Mutational analysis of a minibinder against a bacterial ATP-binding protein

The site on this bacterial ATP-binding protein posed a mixed chemical problem. It presented a β-strand with backbone groups available for hydrogen bonding, aliphatic side chains on a neighbouring helix, and acidic residues beside a tyrosine. A partner had to cover nonpolar surface without leaving polar groups buried and unpaired. All structures and binding outcomes described here were computed, not measured.

Target sequence, possibly one domain of the protein: MSVEVKIGIDNNPRELAVNATAAIDDVQAKVAAALDGTDAVLELVDEKGSQVLVPSSKIAYVEIGSAETRRVGFGA

Starting 80-residue minibinder: MKSKKQVIEEVMSMAKKAMLKNGGLSPAEIYLSIDGDPSPRTIIAKGKVSEKELENIRMMLKRKLIDEGLKYELEMRLLN

Co-folded model of the target and the binder:
């Protein structure tokens, strides 16, 4: 089960792309906490088990997608 | 001529650009699901918007989706 996450970084033309191994609800909660000021760092674990850490202050936006394609039988 | 995927990407790009503001009230969240596309999209942006600005963005995105003839769910809200 993985969720495609695209992270826009301030002053960086590249989007950071992560296929995160987490439930989409968990990813959404982590991203919201990072961007509303609750968490100082956004942490995701990718499909390889590698930790991806992005300082919340450097994040411009996060796009979360593709979770339903990977979660057969878990639409609601 | 345009695929559903192209339209979704255009709408997401419009939303990303519109939501990149500083000094506003709250970060914002946009959720978009297109009928017939299995991949709903959520954008959470650091740019802070007012509720008035969020409503303007909603109207802009709805107009684009309607013009492209798509059935969709679009939800937008301010985060605390």
């Amino acid at each position: 089960m993985s969720v495609e996450v695209k992270i826009g970084i301030d002053n960086n033309p590249r989007e950071l792309a992560v296929n995160a191994t987490a439930a989409i609800d968990d990813v959404q909660a982590k991203v919201a906490a990072a961007l509303d000021g609750t968490d100082a760092v956004l942490e995701l674990v990718d499909e390889k088990g590698s930790q991806v850490l992005v300082p919340s202050s450097k994040i411009a936006y996060v796009e979360i997608g593709s979770a339903e394609t990977r979660r057969v039988g878990f639409g609601a | 001529m345009k695929s559903k995927k192209q339209v979704i990407e255009e709408v997401m790009s419009m939303a990303k650009k519109a939501m990149l503001k500083n000094g506003g009230l709250s970060p914002a969240e946009i959720y978009l699901s297109i009928d017939g596309d299995p991949s709903p999209r959520t954008i959470i942006a650091k740019g802070k918007v007012s509720e008035k600005e969020l409503e303007n963005i909603r109207m802009m995105l709805k107009r684009k989706l309607i013009d492209e003839g798509l059935k969709y769910e679009l939800e937008m809200r301010l985060l605390n």

Below, target residues are labelled as such, and all others belong to the binder. In the starting model, the binder's second strand paired with the target strand, the backbones of T42, I44 and K46 hydrogen-bonding to target I64, V62 and A60, respectively. I44 rested against target V31, A32 and L35, I43 lay against target E63, and K46 also bonded to the backbone of target S57 and I59. From the first helix, K16 formed salt bridges with target E15 and E63 and leaned on target Y61. Each variant was made from, and compared with, the best design so far, termed the incumbent.

(1) Once K16L and I44W were made, the binder was predicted to grip the target more loosely than the incumbent. No reliable pose emerged. Leucine could not reproduce the salt bridges of K16, and tryptophan may have been too bulky for the place of I44 against the target helix, but the two effects were not separated.

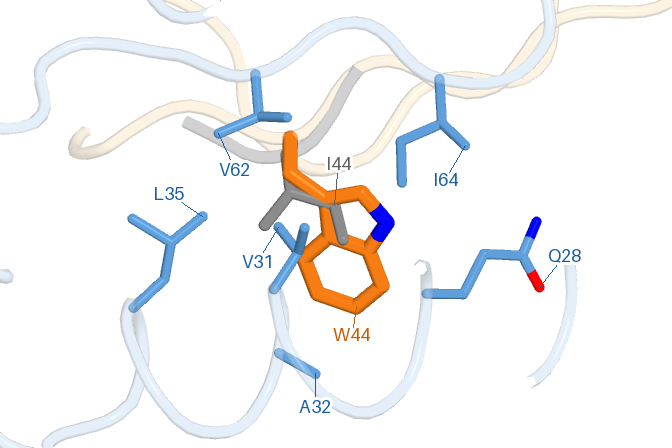
I44W near target V31, A32 and L35, with the old side chain in gray, the new one in orange and target residues in blue. Dashes in these pictures mark polar contacts in a single prediction; only those that persist from model to model count as bonds in the text.

(2) With S39Y, R41E and I44L adopted, the target was expected to be held more weakly. The variant could not be placed with confidence. Loop residue S39 and strand residue R41 had only grazed the target, but R41 lay near target E63, where a glutamate might be repelled. The share of the conservative I44L was unresolved.

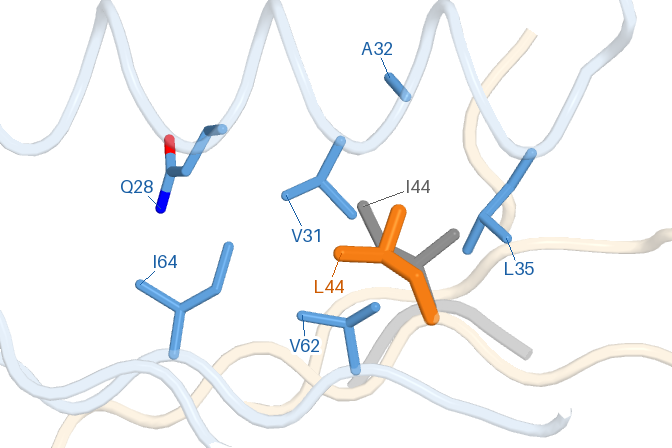
I44L with target V31, A32, L35 and V62.

(3) Carrying P38I, R41V and A45Y, the binder was impaired in predicted binding. P38, in a loop, and R41 and A45, on the pairing strand, had made only marginal contacts, and the new binding mode was uncertain. Tyrosine may have crowded target L35, A60 and Y61, although the contacts established no cause.

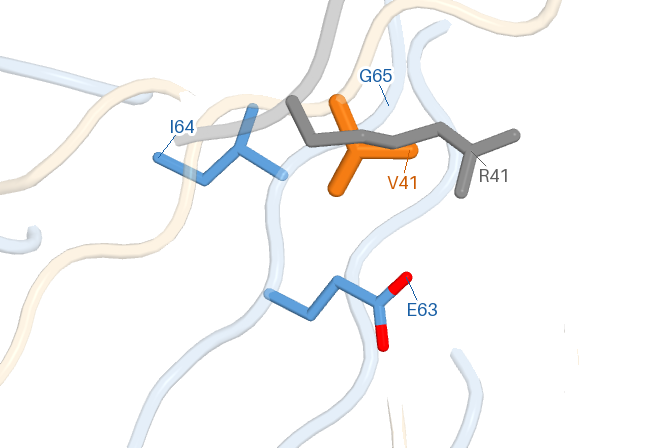
R41V with target E63, I64 and G65.

(4) L20A, R41E and T42N likely made a looser binder, according to the prediction. No dependable complex was obtained. Loop residue L20 had brushed target A60 and Y61, and T42 had paired with target I64. Asparagine favors strands less than threonine does, and R41E again introduced an acid near target E63, so either could have contributed.

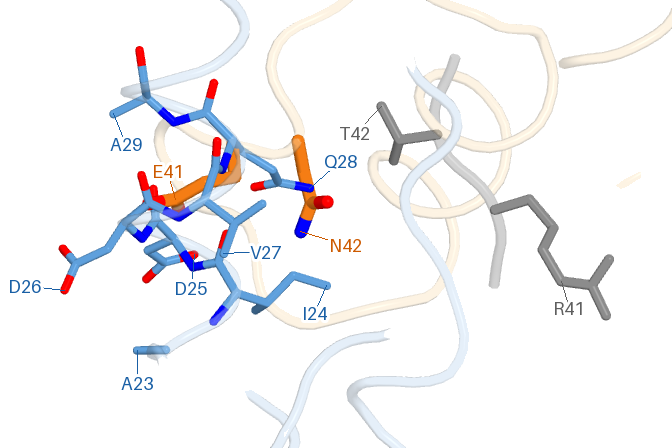
T42N and R41E superimposed on the earlier pose, with target residues A23 to A29.

(5) Once T42L and K46L were introduced, the modelled grip was looser than the incumbent's. The binder's position was poorly defined. Leucine could in principle retain strand pairing at both sites, but it lacked the amino group with which lysine can reach backbone carbonyls such as those of target S57 and I59.

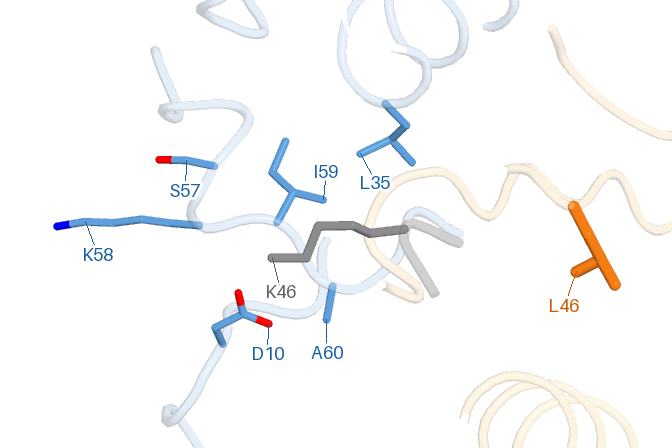
K46L superimposed on the earlier pose, with target L35, S57, I59 and A60.

(6) On adoption of R41K and K46W, the target was predicted to be held more weakly. No convincing pose was found. R41K preserved the charge at a marginal contact, which made the exchange of the flexible, hydrogen-bonding K46 for a rigid ring system the likelier cause.

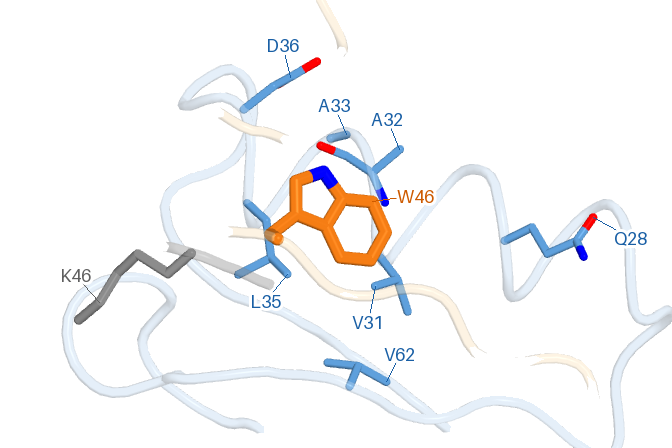
K46W superimposed on the earlier pose, with target V31, A32, L35 and D36.

(7) Carrying K5E, V11T and P27I, the binder was greatly improved in predicted binding and became the incumbent. Positions 5 and 11, in the first helix, made no persistent target contact before or after. Position 27, in the first strand, traded a light touch on target L35 and D36 for one on target A32. Elsewhere, L25 settled against target L35, and R41 against target E63. Removing proline may have regularized the strand and repositioned its neighbours, but no single mutation could be credited.

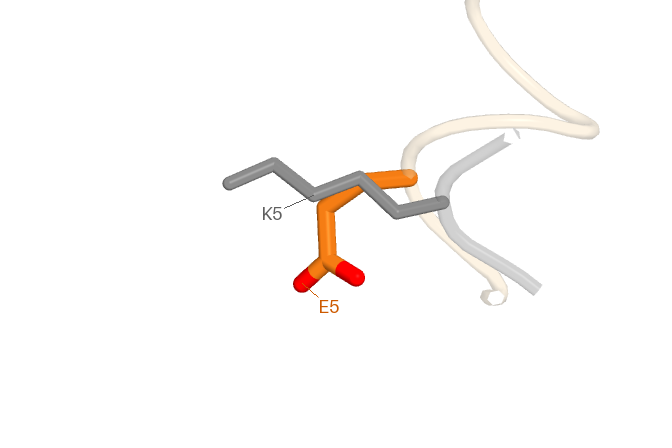
K5E with the two designs superimposed and no target residue near enough to draw.

(8) K16L, I44V and K46Y likely made a far looser binder than the new incumbent, by the computed comparison. The variant had no trustworthy pose. It gave up the lysine that bridged target E15 and E63 and the lysine that bonded to the backbone of target S56 and I59, and it shortened the side chain facing target V31 and L35. Any of these losses may have mattered.

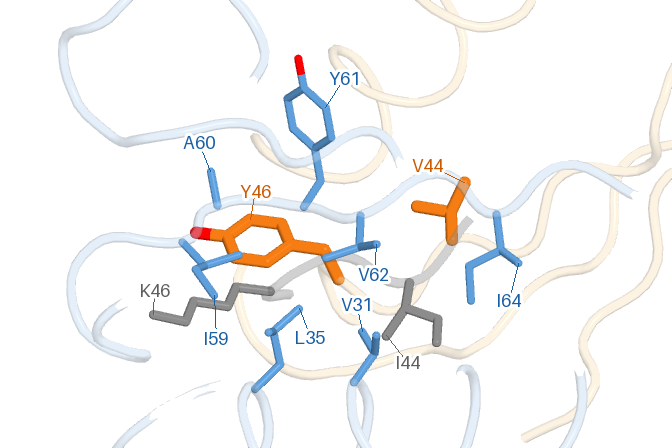
K46Y and I44V superimposed on the earlier pose, with target V31, L35, I59 and A60.

(9) Once Y31M and E75F were made, the binder was predicted to grip about as tightly as the incumbent, which was retained. These positions, in the first and third strands, had no lasting target contact in either design, consistent with the neutral result.

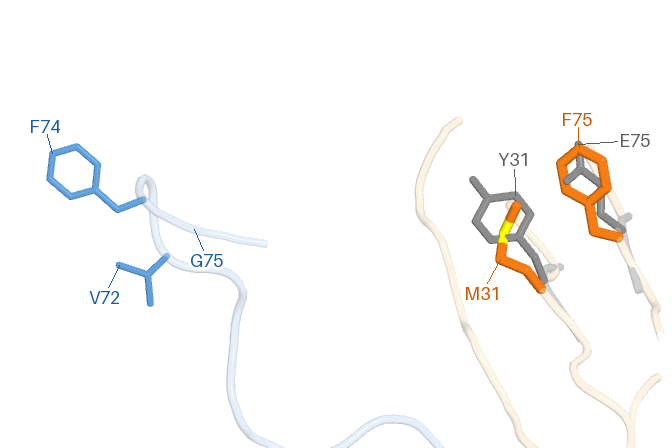
Y31M and E75F with target V72, F74 and G75.

(10) With L25K, I44L and M76V in place, the target was expected to be held about equally tightly, and the incumbent stood. L44 kept the backbone bond to target V62 and lay against target V31 and A32 instead of V31 and L35. First-strand position 25 lost its contact with target L35, while I27 moved against target L35 and D36, perhaps compensating. Position 76 remained outside the interface. Close contacts of L20 with target A60 and of R41 with target E63 and G65 also lapsed, without evident net cost.

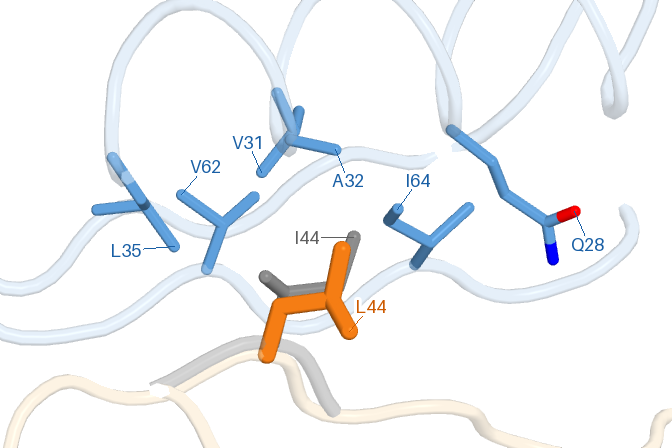
I44L with target Q28, V31, A32 and L35.

(11) Carrying T11A, L20E and R41Q, the binder was severely impaired in modelled binding. L20 had covered target A60 and Y61, whereas E20 kept only the former and came near the like charge of target D10. Q41 still lay against target E63 and bonded to the backbone of target G65, but the salt bridge was gone. Position 11 stayed out of contact. A poorer charge match to this acidic surface was a plausible explanation.

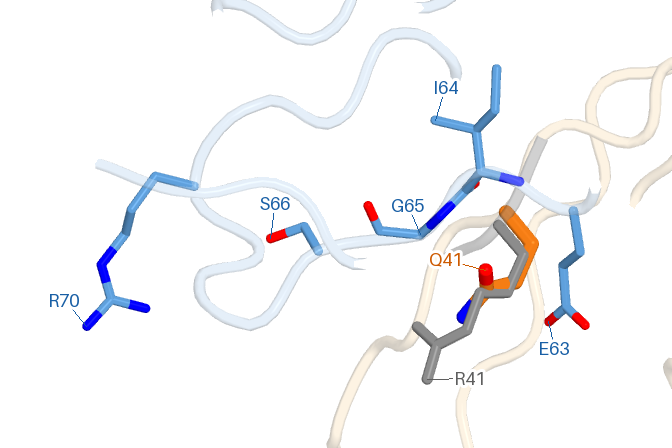
R41Q with target E63, I64 and G65.

(12) K16H, P40S and R77K were predicted to make a much looser binder. H16 stayed against target Y61 and hydrogen-bonded to it, but lost the salt bridges to target E15 and E63. S40, in a loop, and K77, in the third strand, only skimmed the target. The shorter, largely neutral histidine was therefore the most probable cause.

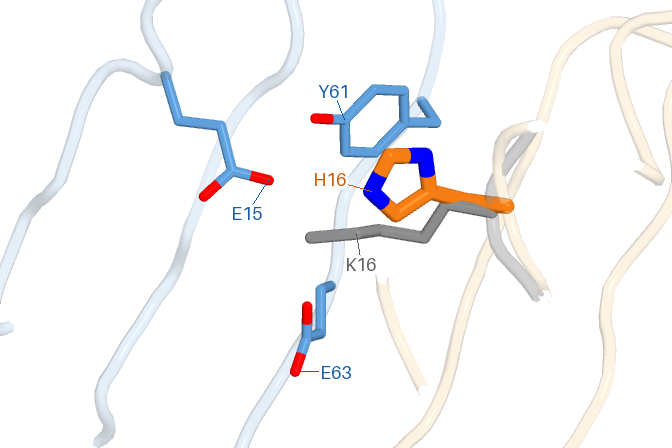
K16H with target E15, Y61 and E63.

(13) Once E29Y and I34L were made, the binder was predicted to grip more tightly than the incumbent, and both mutations were carried forward. Neither first-strand position contacted the target consistently, before or after. An effect on the binder's own fold was possible, but the contacts did not explain the gain.

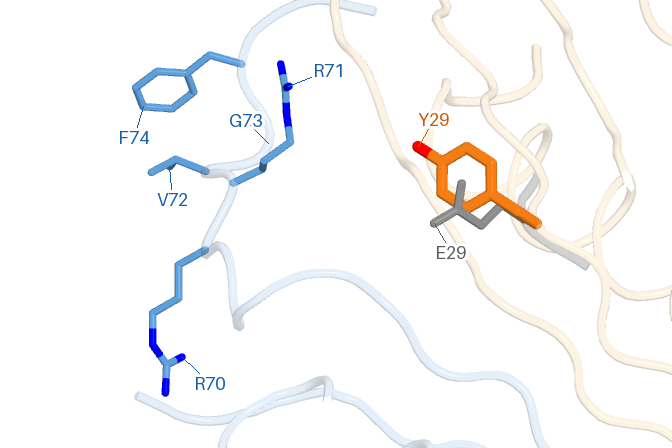
E29Y with target residues R70 to F74.

(14) With M12W, D37N and I43A adopted, the computed hold on the target was far weaker. No pose could be assigned reliably. M12, in the first helix, had rested on target E63, I43 had just reached target V62, and loop residue D37 had been out of contact. Tryptophan may have crowded the interface, or alanine may have destabilized the pairing strand.

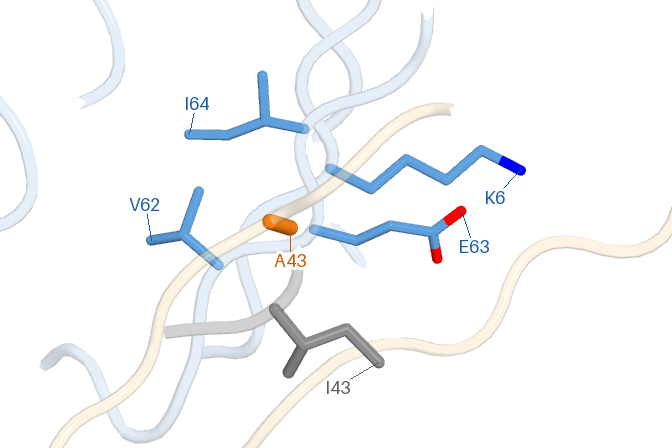
I43A superimposed on the earlier pose, with target V62, E63 and I64.

(15) Carrying R41K and K46T, the binder was greatly impaired in predicted binding. K41 preserved the salt bridge to target E63 but no longer lay against target G65. T46 kept the pairing with target A60, bonded further to that backbone and met target L35, yet lost the hydrogen bonds to target S56 and I59. This suggested that side-chain reach mattered at one or both positions.

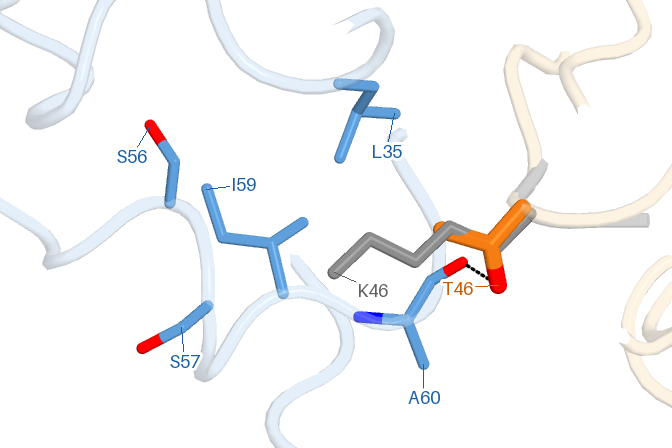
K46T with target L35, S56, I59 and A60.

(16) K4Q and L25M likely made a far looser binder, as modelled. Helical position 4 was out of contact throughout. M25 lost the contacts of L25 with target L35 and D36, while L20 eased away from target A60 and R41 from target E63. In return, I27 met target L35 and I43 met target E63. Similar losses had been tolerated in variant 10, so they did not account for the size of this decline.

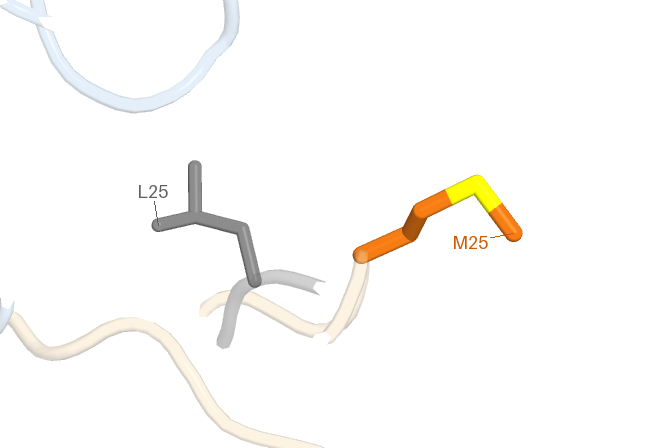
L25M with the two designs superimposed and no target residue within drawing range.

(17) Once K4R and L25R were made, the predicted grip was looser than the incumbent's. Neither arginine engaged the target steadily, and I27 took over target L35 and D36. L20, R41 and K46 lost close contact with target A60, E63 and I59, respectively, and E9 approached the like charge of target E63. The penalty may have reflected this wider rearrangement.

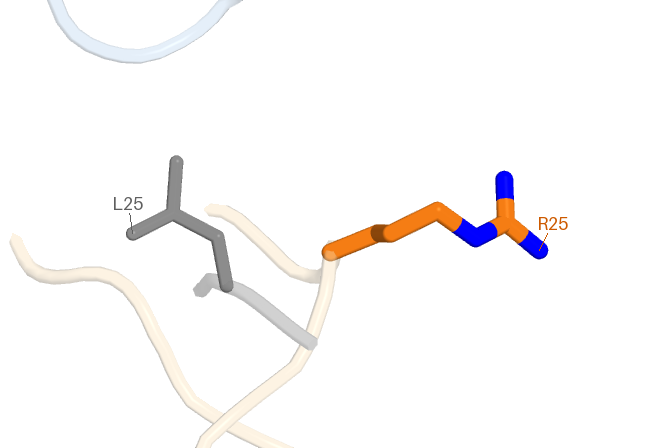
L25R with the two designs superimposed and no target residue close enough to show.

(18) With P40L, R41Y and K46W in place, the target was expected to be held far more weakly. The modelled complex was unreliable. P40 had been peripheral, but R41 had formed a salt bridge with target E63, and K46 had bonded to the backbone of target S56 and I59. Aromatic side chains probably could not take over these polar roles.

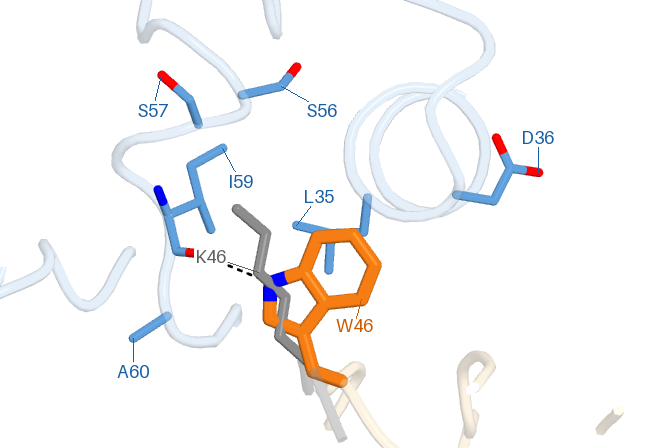
K46W with target L35, S56, I59 and A60.

The best design overall was variant 13, which carried K5E, V11T, P27I, E29Y and I34L. It was predicted to bind far better than the starting design, and its interface was modelled with confidence.

Final sequence: MKSKEQVIEETMSMAKKAMLKNGGLSIAYIYLSLDGDPSPRTIIAKGKVSEKELENIRMMLKRKLIDEGLKYELEMRLLN

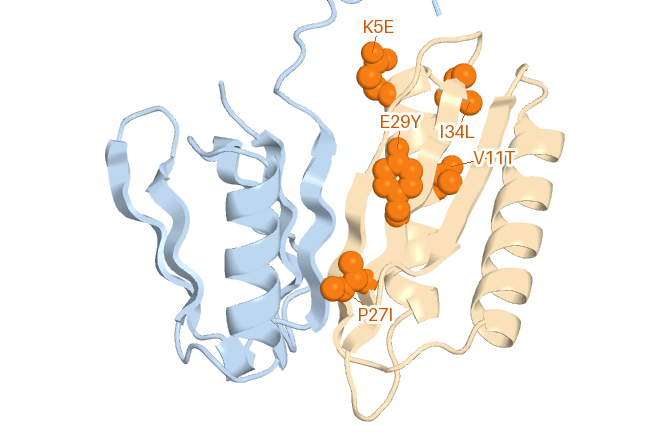
The final complex, with the target in pale blue, the binder in pale orange and side chains that differ from the start as orange spheres.

Overall, the predictions favored a binder strand paired through positions 42, 44 and 46 with target I64, V62 and A60. Along it, they favored arginine at 41 for target E63, threonine at 42, which also hydrogen-bonded to target Q28, a medium aliphatic residue at 44 (isoleucine, with leucine tolerated in one combination), and lysine at 46 to reach the backbone of target S56 and I59. Beyond the strand, they favored lysine at 16 for target E15 and E63, with nonpolar support from M12, L20 and, less clearly, L25. Variants fared worse when they placed acids at 20 or 41, replaced K16, R41 or K46, or put large aromatics at 12 or along the pairing strand, although every mutation was tested together with others. The predicted gains came from keeping these interface residues and altering positions with little or no target contact.